Substitutions in a nanobody directed at a Silvimonas MliC family protein

A histidine lies on a strand near the C-terminus of the target, an MliC family protein from Silvimonas, with its ring able to donate or accept hydrogen bonds. Around it, glutamates and small loop residues form the site addressed by a 121-residue nanobody. All structures and changes in binding described here come from computation, and none has been measured.

Target sequence: MLHLAQKALVTGLLALPALAWATPEQINGRYECANGQAFTVQSNAEMSHVRIRYAYRILDLAQTPVASGAAWGDGEWLWHSKGADSFLEHDGNMIAFECHKVAD

Starting nanobody: QVQLVESGGGLVQAGGSLRLSCAASGFTSGITLMRWYRQAPGKEREWVAAIKTASGKAYYADSVKGRFTISRDNAKNTVYLQMNSLKPEDTAVYYCNVRRRLTSTLSRTYWGQGTQVTVSA

The predicted pose of the binder on its target:
């Protein structure tokens, strides 16, 4: 996984990874889901770990293998992202879905 | 940029029906999701229903499943909420909400001003 700062992504259409976010700046932010759930995501530089603030919880999740897209989990919680769409699971139950990063 | 106008609220007796409408105007390209929320006095705003504009797939909060139906008219950029078997606990201001895609990875949501629904016992 390449470590890219926002500045390094300026012409990044040629360099964007097919399976993951290109930089922490692209992944970090507030997410709103179709069922009204919301959370924030902050990634480390390598995008190997994310911190998610959800429902007064802090989730520290590590990247985990998936067939497509990217995912981070701790065995209890899982955040799975593919393109603009993501979802959050707790104990294998999807509790937030169609989650998109929102401006502001 | 996106203006949302709700209509169709009113006073109805328990067991009755109402149909809400929300028309989106302005910069409506890229609207991918249309939703209804409600806020009763003294309570937090809660999600009620959502519909994806492309597929028409609909989602409902448990409290309204089987009684409420969300639908849309993409040509008019309008979302509807058919509310049947209304209960006093459905009394709330109902808000329209839309999600508009800004870039491949970023969206923005927009809110209407709300329409009052009052269900008398």

Numbering is sequential along each chain, with no antibody scheme applied. At the outset, the nanobody's CDR1 and framework cover the target's Cys33 to Gly36, its CDR2 meets Phe97 and Glu98, and its CDR3 runs alongside His100 to Ala103. Each mutant is made from, and compared with, the current lead, initially the starting nanobody.

Changing tyrosine 59 to phenylalanine in CDR2 and serine 107 to arginine in CDR3 is expected to reduce affinity sharply. Tyr59 packs against the target's Phe97, while Ser107 hydrogen-bonds to its His100 and pairs backbone to backbone with Lys101 and Ala103. The mutant yields no reliable complex. Arginine may be too long for this spot, but the substitutions cannot be judged separately.

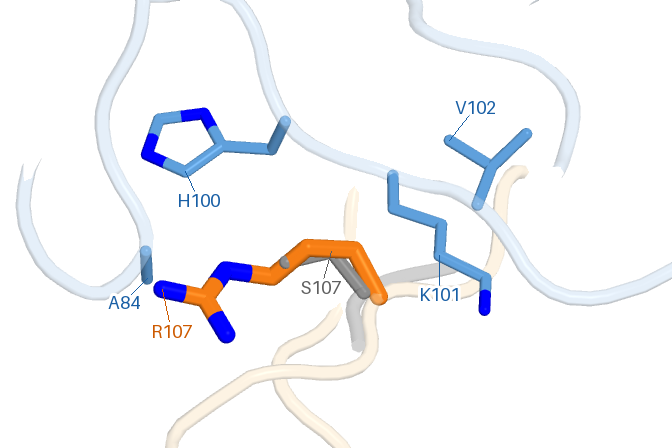
Serine 107 to arginine near the target's His100 and Lys101, with the old side chain gray, the new one orange and target residues blue. These views use one predicted model apiece and draw its polar contacts as dashes; the text counts only contacts that most of the models share.

With leucine 106 to glutamine and serine 107 to aspartate, both in CDR3, the nanobody is far less likely to bind, by the model. Leu106 covers the target's Lys101, Val102 and Ala103, whereas glutamine reaches only Ala103. Asp107 preserves the serine's bonds, but the nanobody's Arg99 loses its hydrogen bond to the target's His100. Poorer nonpolar packing and the added charge could each contribute.

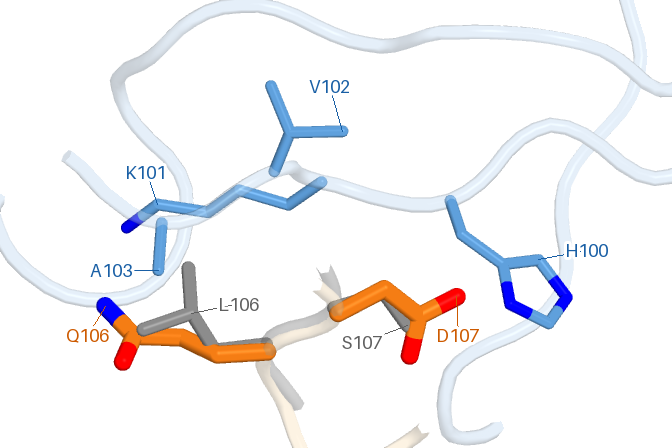
Leucine 106 to glutamine and serine 107 to aspartate beside the target's His100 to Ala103.

The CDR3 substitution arginine 99 to serine is predicted to diminish binding. Arginine hydrogen-bonds to the backbone of the target's Glu98 and to His100, against which it also packs. Serine, apparently too short, makes no lasting contact, and the nanobody's Ser107 lets go of His100 as well.

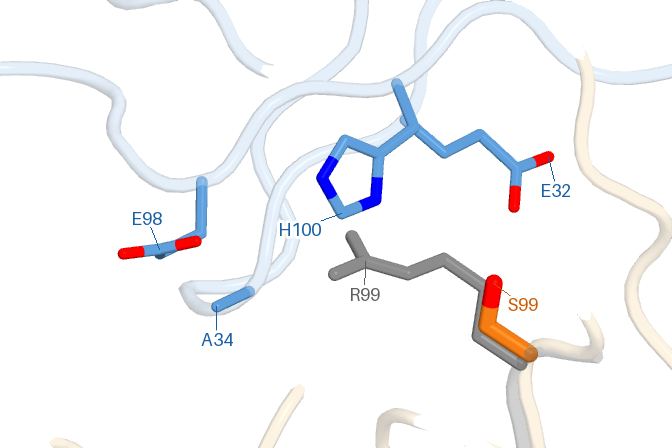
Arginine 99 to serine, with the target's Glu32, Glu98 and His100.

Arginine 99 to glutamine is expected to reduce affinity. Glutamine only grazes the target's Glu32, His100 and Val102, and Ser107 again loses its bond to the histidine. A medium-length polar side chain seems to replace neither the arginine's bonds nor its packing.

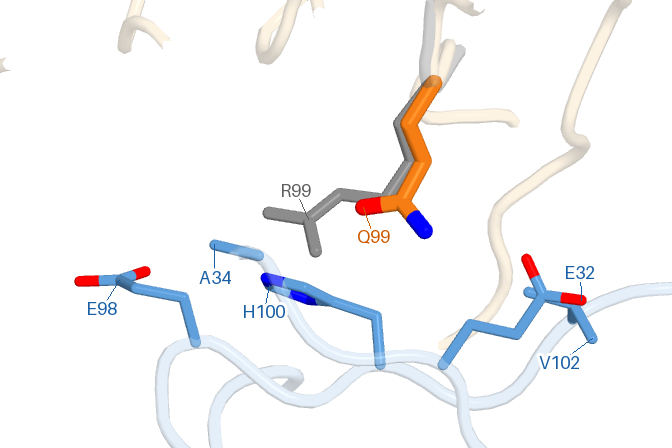
Arginine 99 to glutamine among the target's Glu32, Glu98, His100 and Val102.

In CDR2, lysine 52 to tyrosine is predicted to diminish binding severely. The lysine packs against the target's Glu98 and forms a salt bridge with it. With tyrosine no dependable binding arrangement emerges, perhaps because a rigid ring fits poorly beside the carboxylate.

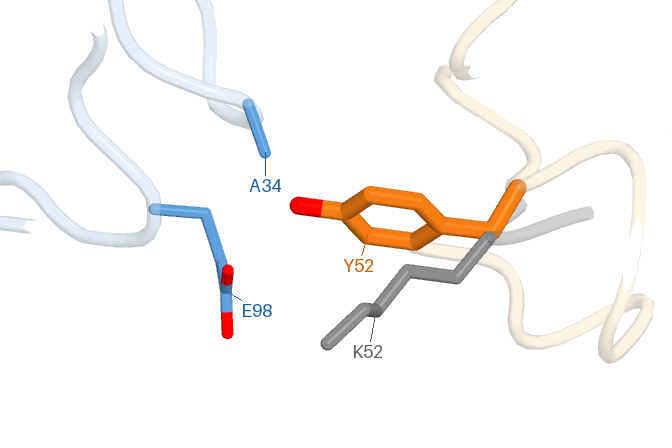
Lysine 52 to tyrosine near the target's Ala34 and Glu98.

Combining tyrosine 59 to aspartate with leucine 106 to tryptophan makes the nanobody much less likely to bind, by the model. The original residues pack against the target's Phe97 and Lys101 to Ala103, respectively, and the mutant has no credible placement. Aspartate brings negative charge near the target's Glu98 and tryptophan adds bulk, so either could be responsible.

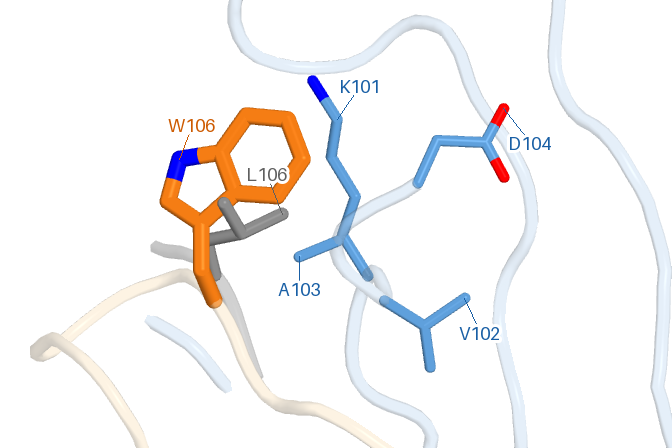
Leucine 106 to tryptophan beside the target's Lys101 to Asp104.

Lysine 52 to asparagine is expected to enhance affinity. A hydrogen bond replaces the salt bridge to the target's Glu98, which now also gains a hydrogen bond and packing from the nanobody's Tyr59 and a salt bridge from its Arg99. Framework Tyr37 leaves the target's Gly36. The compact amide probably lets its neighbors share the glutamate, and this mutant becomes the current lead.

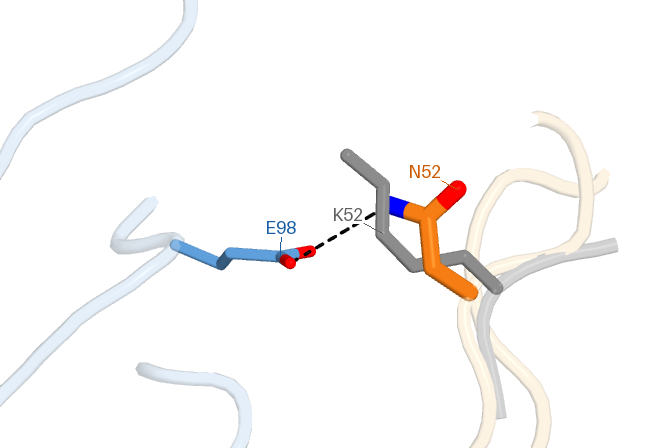
Lysine 52 to asparagine at the target's Glu98.

Tyrosine 59 to histidine leaves predicted binding essentially unchanged. Histidine still packs against the target's Phe97 and hydrogen-bonds to Glu98, suggesting that either polar ring serves. Packing against Glu98 lapses, as do the Arg99 salt bridge and the contact of the nanobody's Thr105 with the target's Trp21, at no evident cost. The current lead keeps tyrosine.

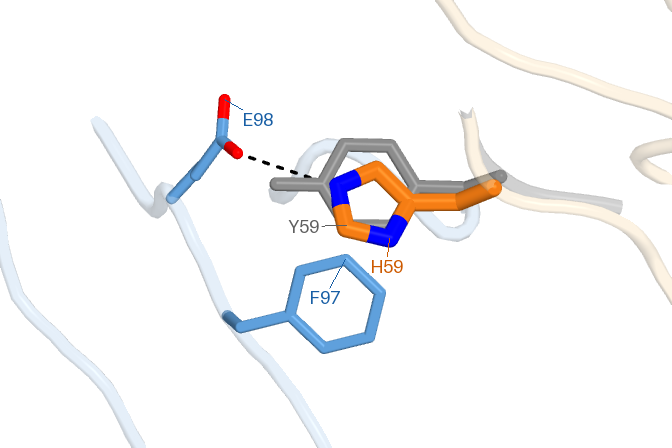
Tyrosine 59 to histidine beside the target's Phe97 and Glu98.

Pairing asparagine 52 to tyrosine with arginine 99 to isoleucine is predicted to diminish binding greatly. Both outgoing residues bond to the target's Glu98, and the arginine also holds His100. The mutant's position on the target is unresolved. Since Tyr52 alone was already highly unfavorable, little can be concluded about isoleucine.

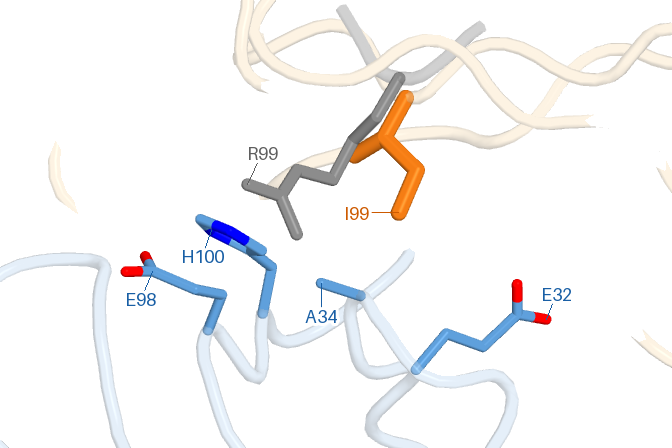
Arginine 99 to isoleucine, with the target's Glu32, Glu98 and His100.

Asparagine 52 to histidine, together with serine 107 to glutamine, is expected to reduce affinity substantially. Larger side chains replace those bonded to the target's Glu98 and His100, and no trustworthy complex results. Crowding is plausible at either position.

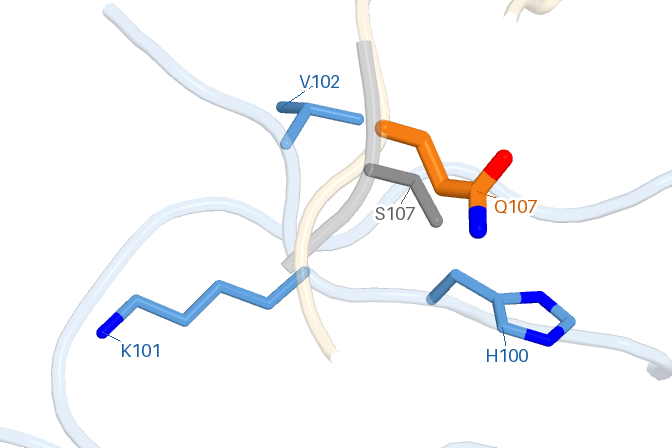
Serine 107 to glutamine near the target's His100, Lys101 and Val102.

With serine 107 to histidine alone, the nanobody is less likely to bind, by the model. Backbone pairing with the target's Lys101 and Ala103 survives, but the ring packs against His100 in place of hydrogen-bonding to it. Every replacement at this position is larger than serine, which suggests limited room beside the paired backbones.

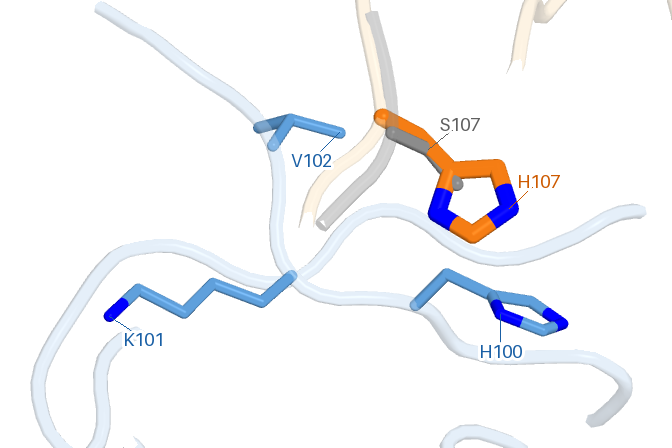
Serine 107 to histidine beside the target's His100, Lys101 and Val102.

Arginine 99 to lysine is predicted to diminish binding drastically. Although the positive charge remains, the model cannot place this mutant with confidence. A lone amine may be unable to span the target's Glu98 and His100 as the broad guanidinium group does, but the contacts do not explain so large an effect.

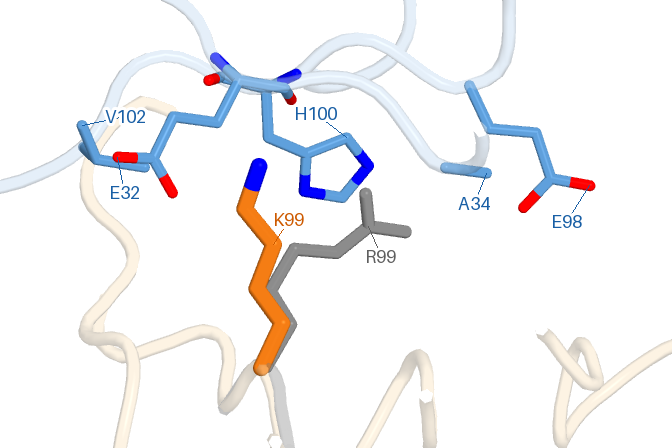
Arginine 99 to lysine, overlaid on the earlier design's pose, near the target's Glu32, Glu98 and His100.

Introducing leucine 33 to phenylalanine in CDR1 with serine 107 to arginine is expected to reduce affinity by a wide margin. Leu33 rests on the target's Ala34 and Ser107 lies along its His100 strand, but the mutant has no well-defined bound arrangement. Arg107 recurs from an earlier unfavorable pair and is the likelier suspect, though it is never tested alone.

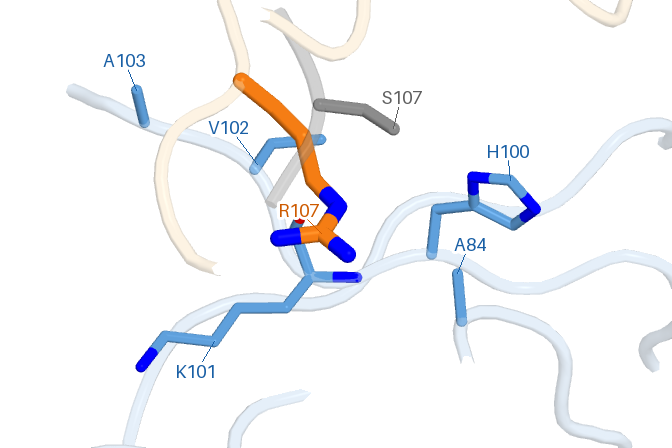
Serine 107 to arginine, overlaid on the earlier design's pose, near the target's Ala84 and His100 to Ala103.

The CDR3 pair threonine 105 to phenylalanine and threonine 109 to leucine is predicted to boost binding. Position 105 shifts from the target's Trp21 to its helical Gln26. Thr109 by now only brushes the target's Glu32, whereas leucine packs against both Glu32 and Val102. The nanobody's Trp47 and Tyr59 also close onto the target's Ala34. Greater nonpolar burial is a likely explanation, and both substitutions enter the current lead.

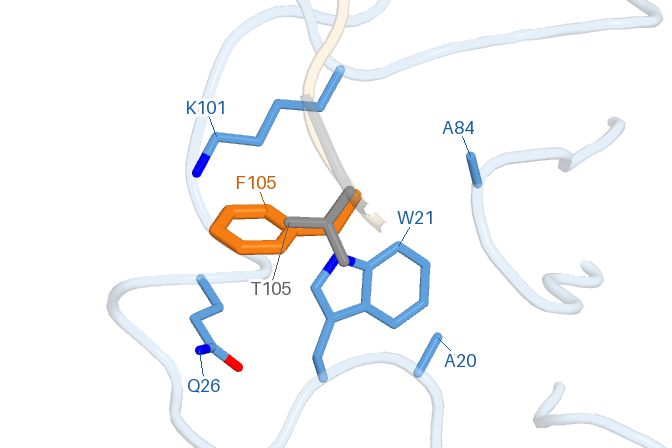
Threonine 105 to phenylalanine near the target's Trp21 and Gln26.

Leucine 106 to glutamine with leucine 109 to threonine leaves the nanobody far less likely to bind, by the model. Gln106 again touches only the target's Ala103, and Thr109 trades packing for a hydrogen bond to Glu32. The nanobody's Tyr37 regains the target's Gly36, while its Tyr59 leaves Ala34. Neither new residue covers the target's Val102, and exposing this hydrophobic side chain may account for the loss.

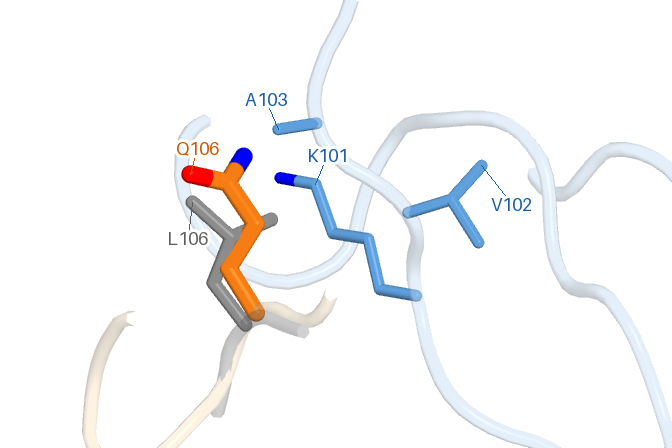
Leucine 106 to glutamine beside the target's Lys101, Val102 and Ala103.

Arginine 99 to isoleucine, now on its own, is expected to enhance affinity. The arginine's bonds to the target's Glu98 and His100 disappear, as does the bond from Ser107 to His100, and isoleucine packs against Glu32 and His100. Elsewhere, the nanobody's Arg35 gains a salt bridge to Glu32, its Leu33 reaches Glu98, and its Ala50 meets the target's Ala34. A branched hydrocarbon seems to seat the surfaces more closely, possibly helped by Asn52 and Leu109, which the serine and glutamine mutants lacked. This mutant becomes the current lead.

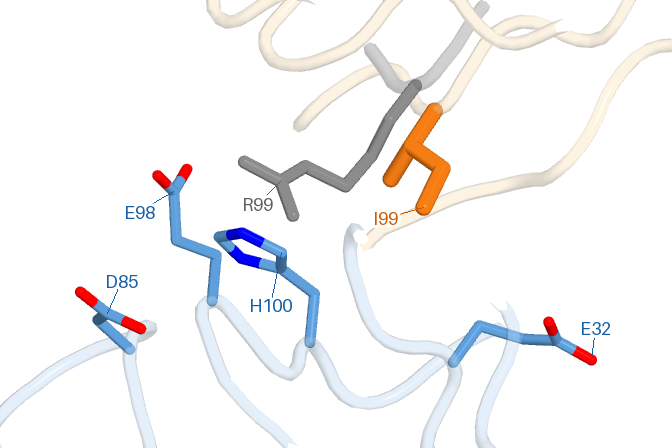
Arginine 99 to isoleucine among the target's Glu32, Asp85, Glu98 and His100.

Isoleucine 99 to tyrosine is predicted to diminish binding steeply. Tyrosine packs against the target's Glu32 and hydrogen-bonds to its backbone, but abandons His100. The nanobody's Leu33 and Leu109 lose the target's Glu98 and Val102, respectively, although its Ser104 gains backbone pairing with the target's Ala84. The large ring probably displaces neighboring packing that the new bonds cannot make up for.

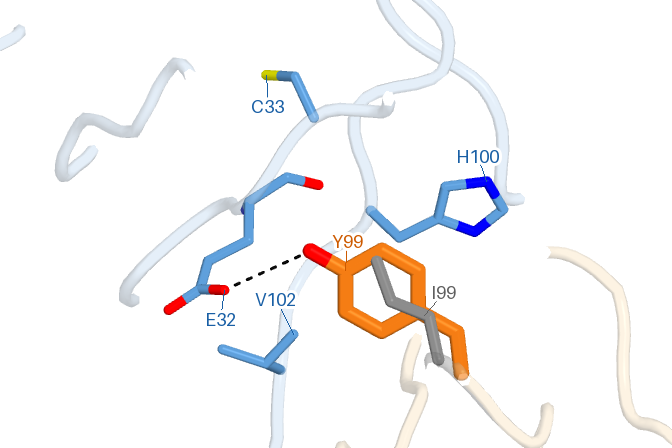
Isoleucine 99 to tyrosine beside the target's Glu32, Cys33, His100 and Val102.

Phenylalanine 105 to threonine has no appreciable effect on expected affinity. Threonine only skims the target's Gln26 and Lys101, so the ring's packing against Gln26 appears dispensable. By inference, Leu109 supplied most of the earlier joint gain. The current lead retains phenylalanine.

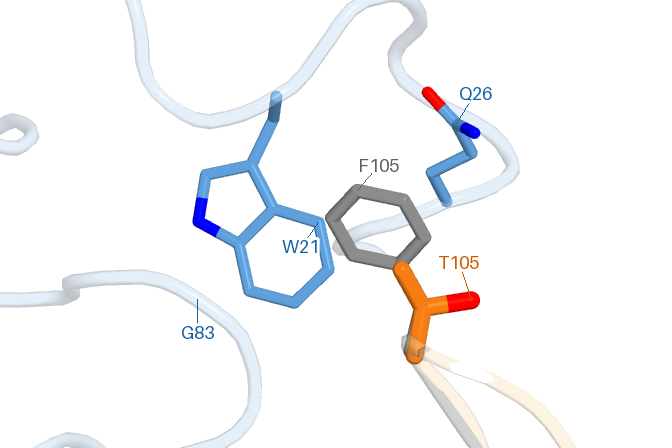
Phenylalanine 105 to threonine near the target's Trp21, Gln26 and Gly83.

With phenylalanine 105 to glycine, the nanobody is less likely to bind, by the model. Contact with the target's Gln26 vanishes, the nanobody's Ile99 slips off Glu32 and His100, and its Leu106 loses the target's Val102. Because threonine is tolerated, the likely cause is a more flexible CDR3.

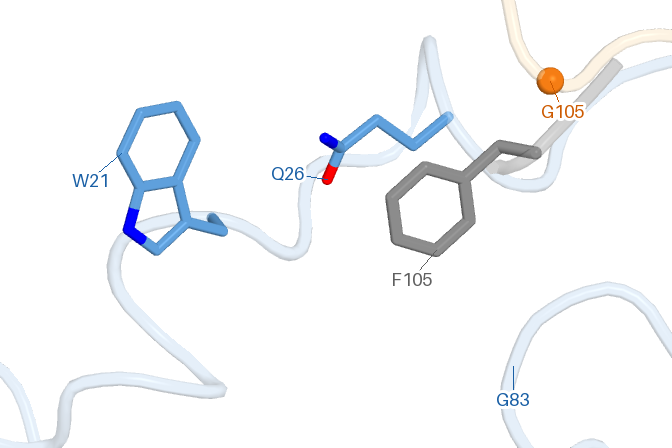
Phenylalanine 105 to glycine near the target's Trp21, Gln26 and Gly83.

The best design overall therefore carries lysine 52 to asparagine, arginine 99 to isoleucine, threonine 105 to phenylalanine and threonine 109 to leucine. Its interface is modelled with confidence, and it is predicted to bind far better than the starting nanobody.

Final nanobody: QVQLVESGGGLVQAGGSLRLSCAASGFTSGITLMRWYRQAPGKEREWVAAINTASGKAYYADSVKGRFTISRDNAKNTVYLQMNSLKPEDTAVYYCNVIRRLTSFLSRLYWGQGTQVTVSA

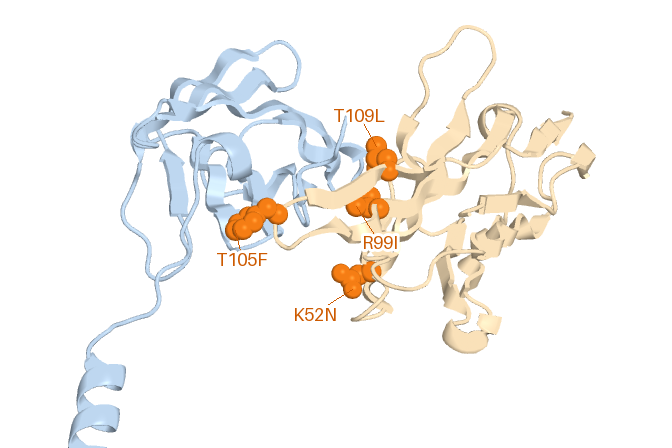
The final complex, with the target pale blue, the nanobody pale orange and side chains that differ from the start as orange spheres.

Against this target, the predictions favor aliphatic CDR3 side chains over the patch formed by Glu32, His100 and Val102: isoleucine at nanobody position 99 and leucines at 106 and 109. They favor a small serine at 107, whose backbone pairs with the target's Lys101 and Ala103. The target's Glu98 is best met by neutral hydrogen-bond donors, asparagine at 52 and tyrosine or histidine at 59, with the ring also covering Phe97. In the final model, the nanobody's Arg35 answers the charge of Glu32, and its Leu33, Trp47 and Ala50 enclose the target's Ala34, though these positions are not tested individually. Position 105 accepts phenylalanine or threonine. The predictions disfavor tyrosine at 52 or 99, serine, glutamine or lysine at 99, larger side chains at 107, glycine at 105, and polar replacements for the leucines that cover the target's Val102.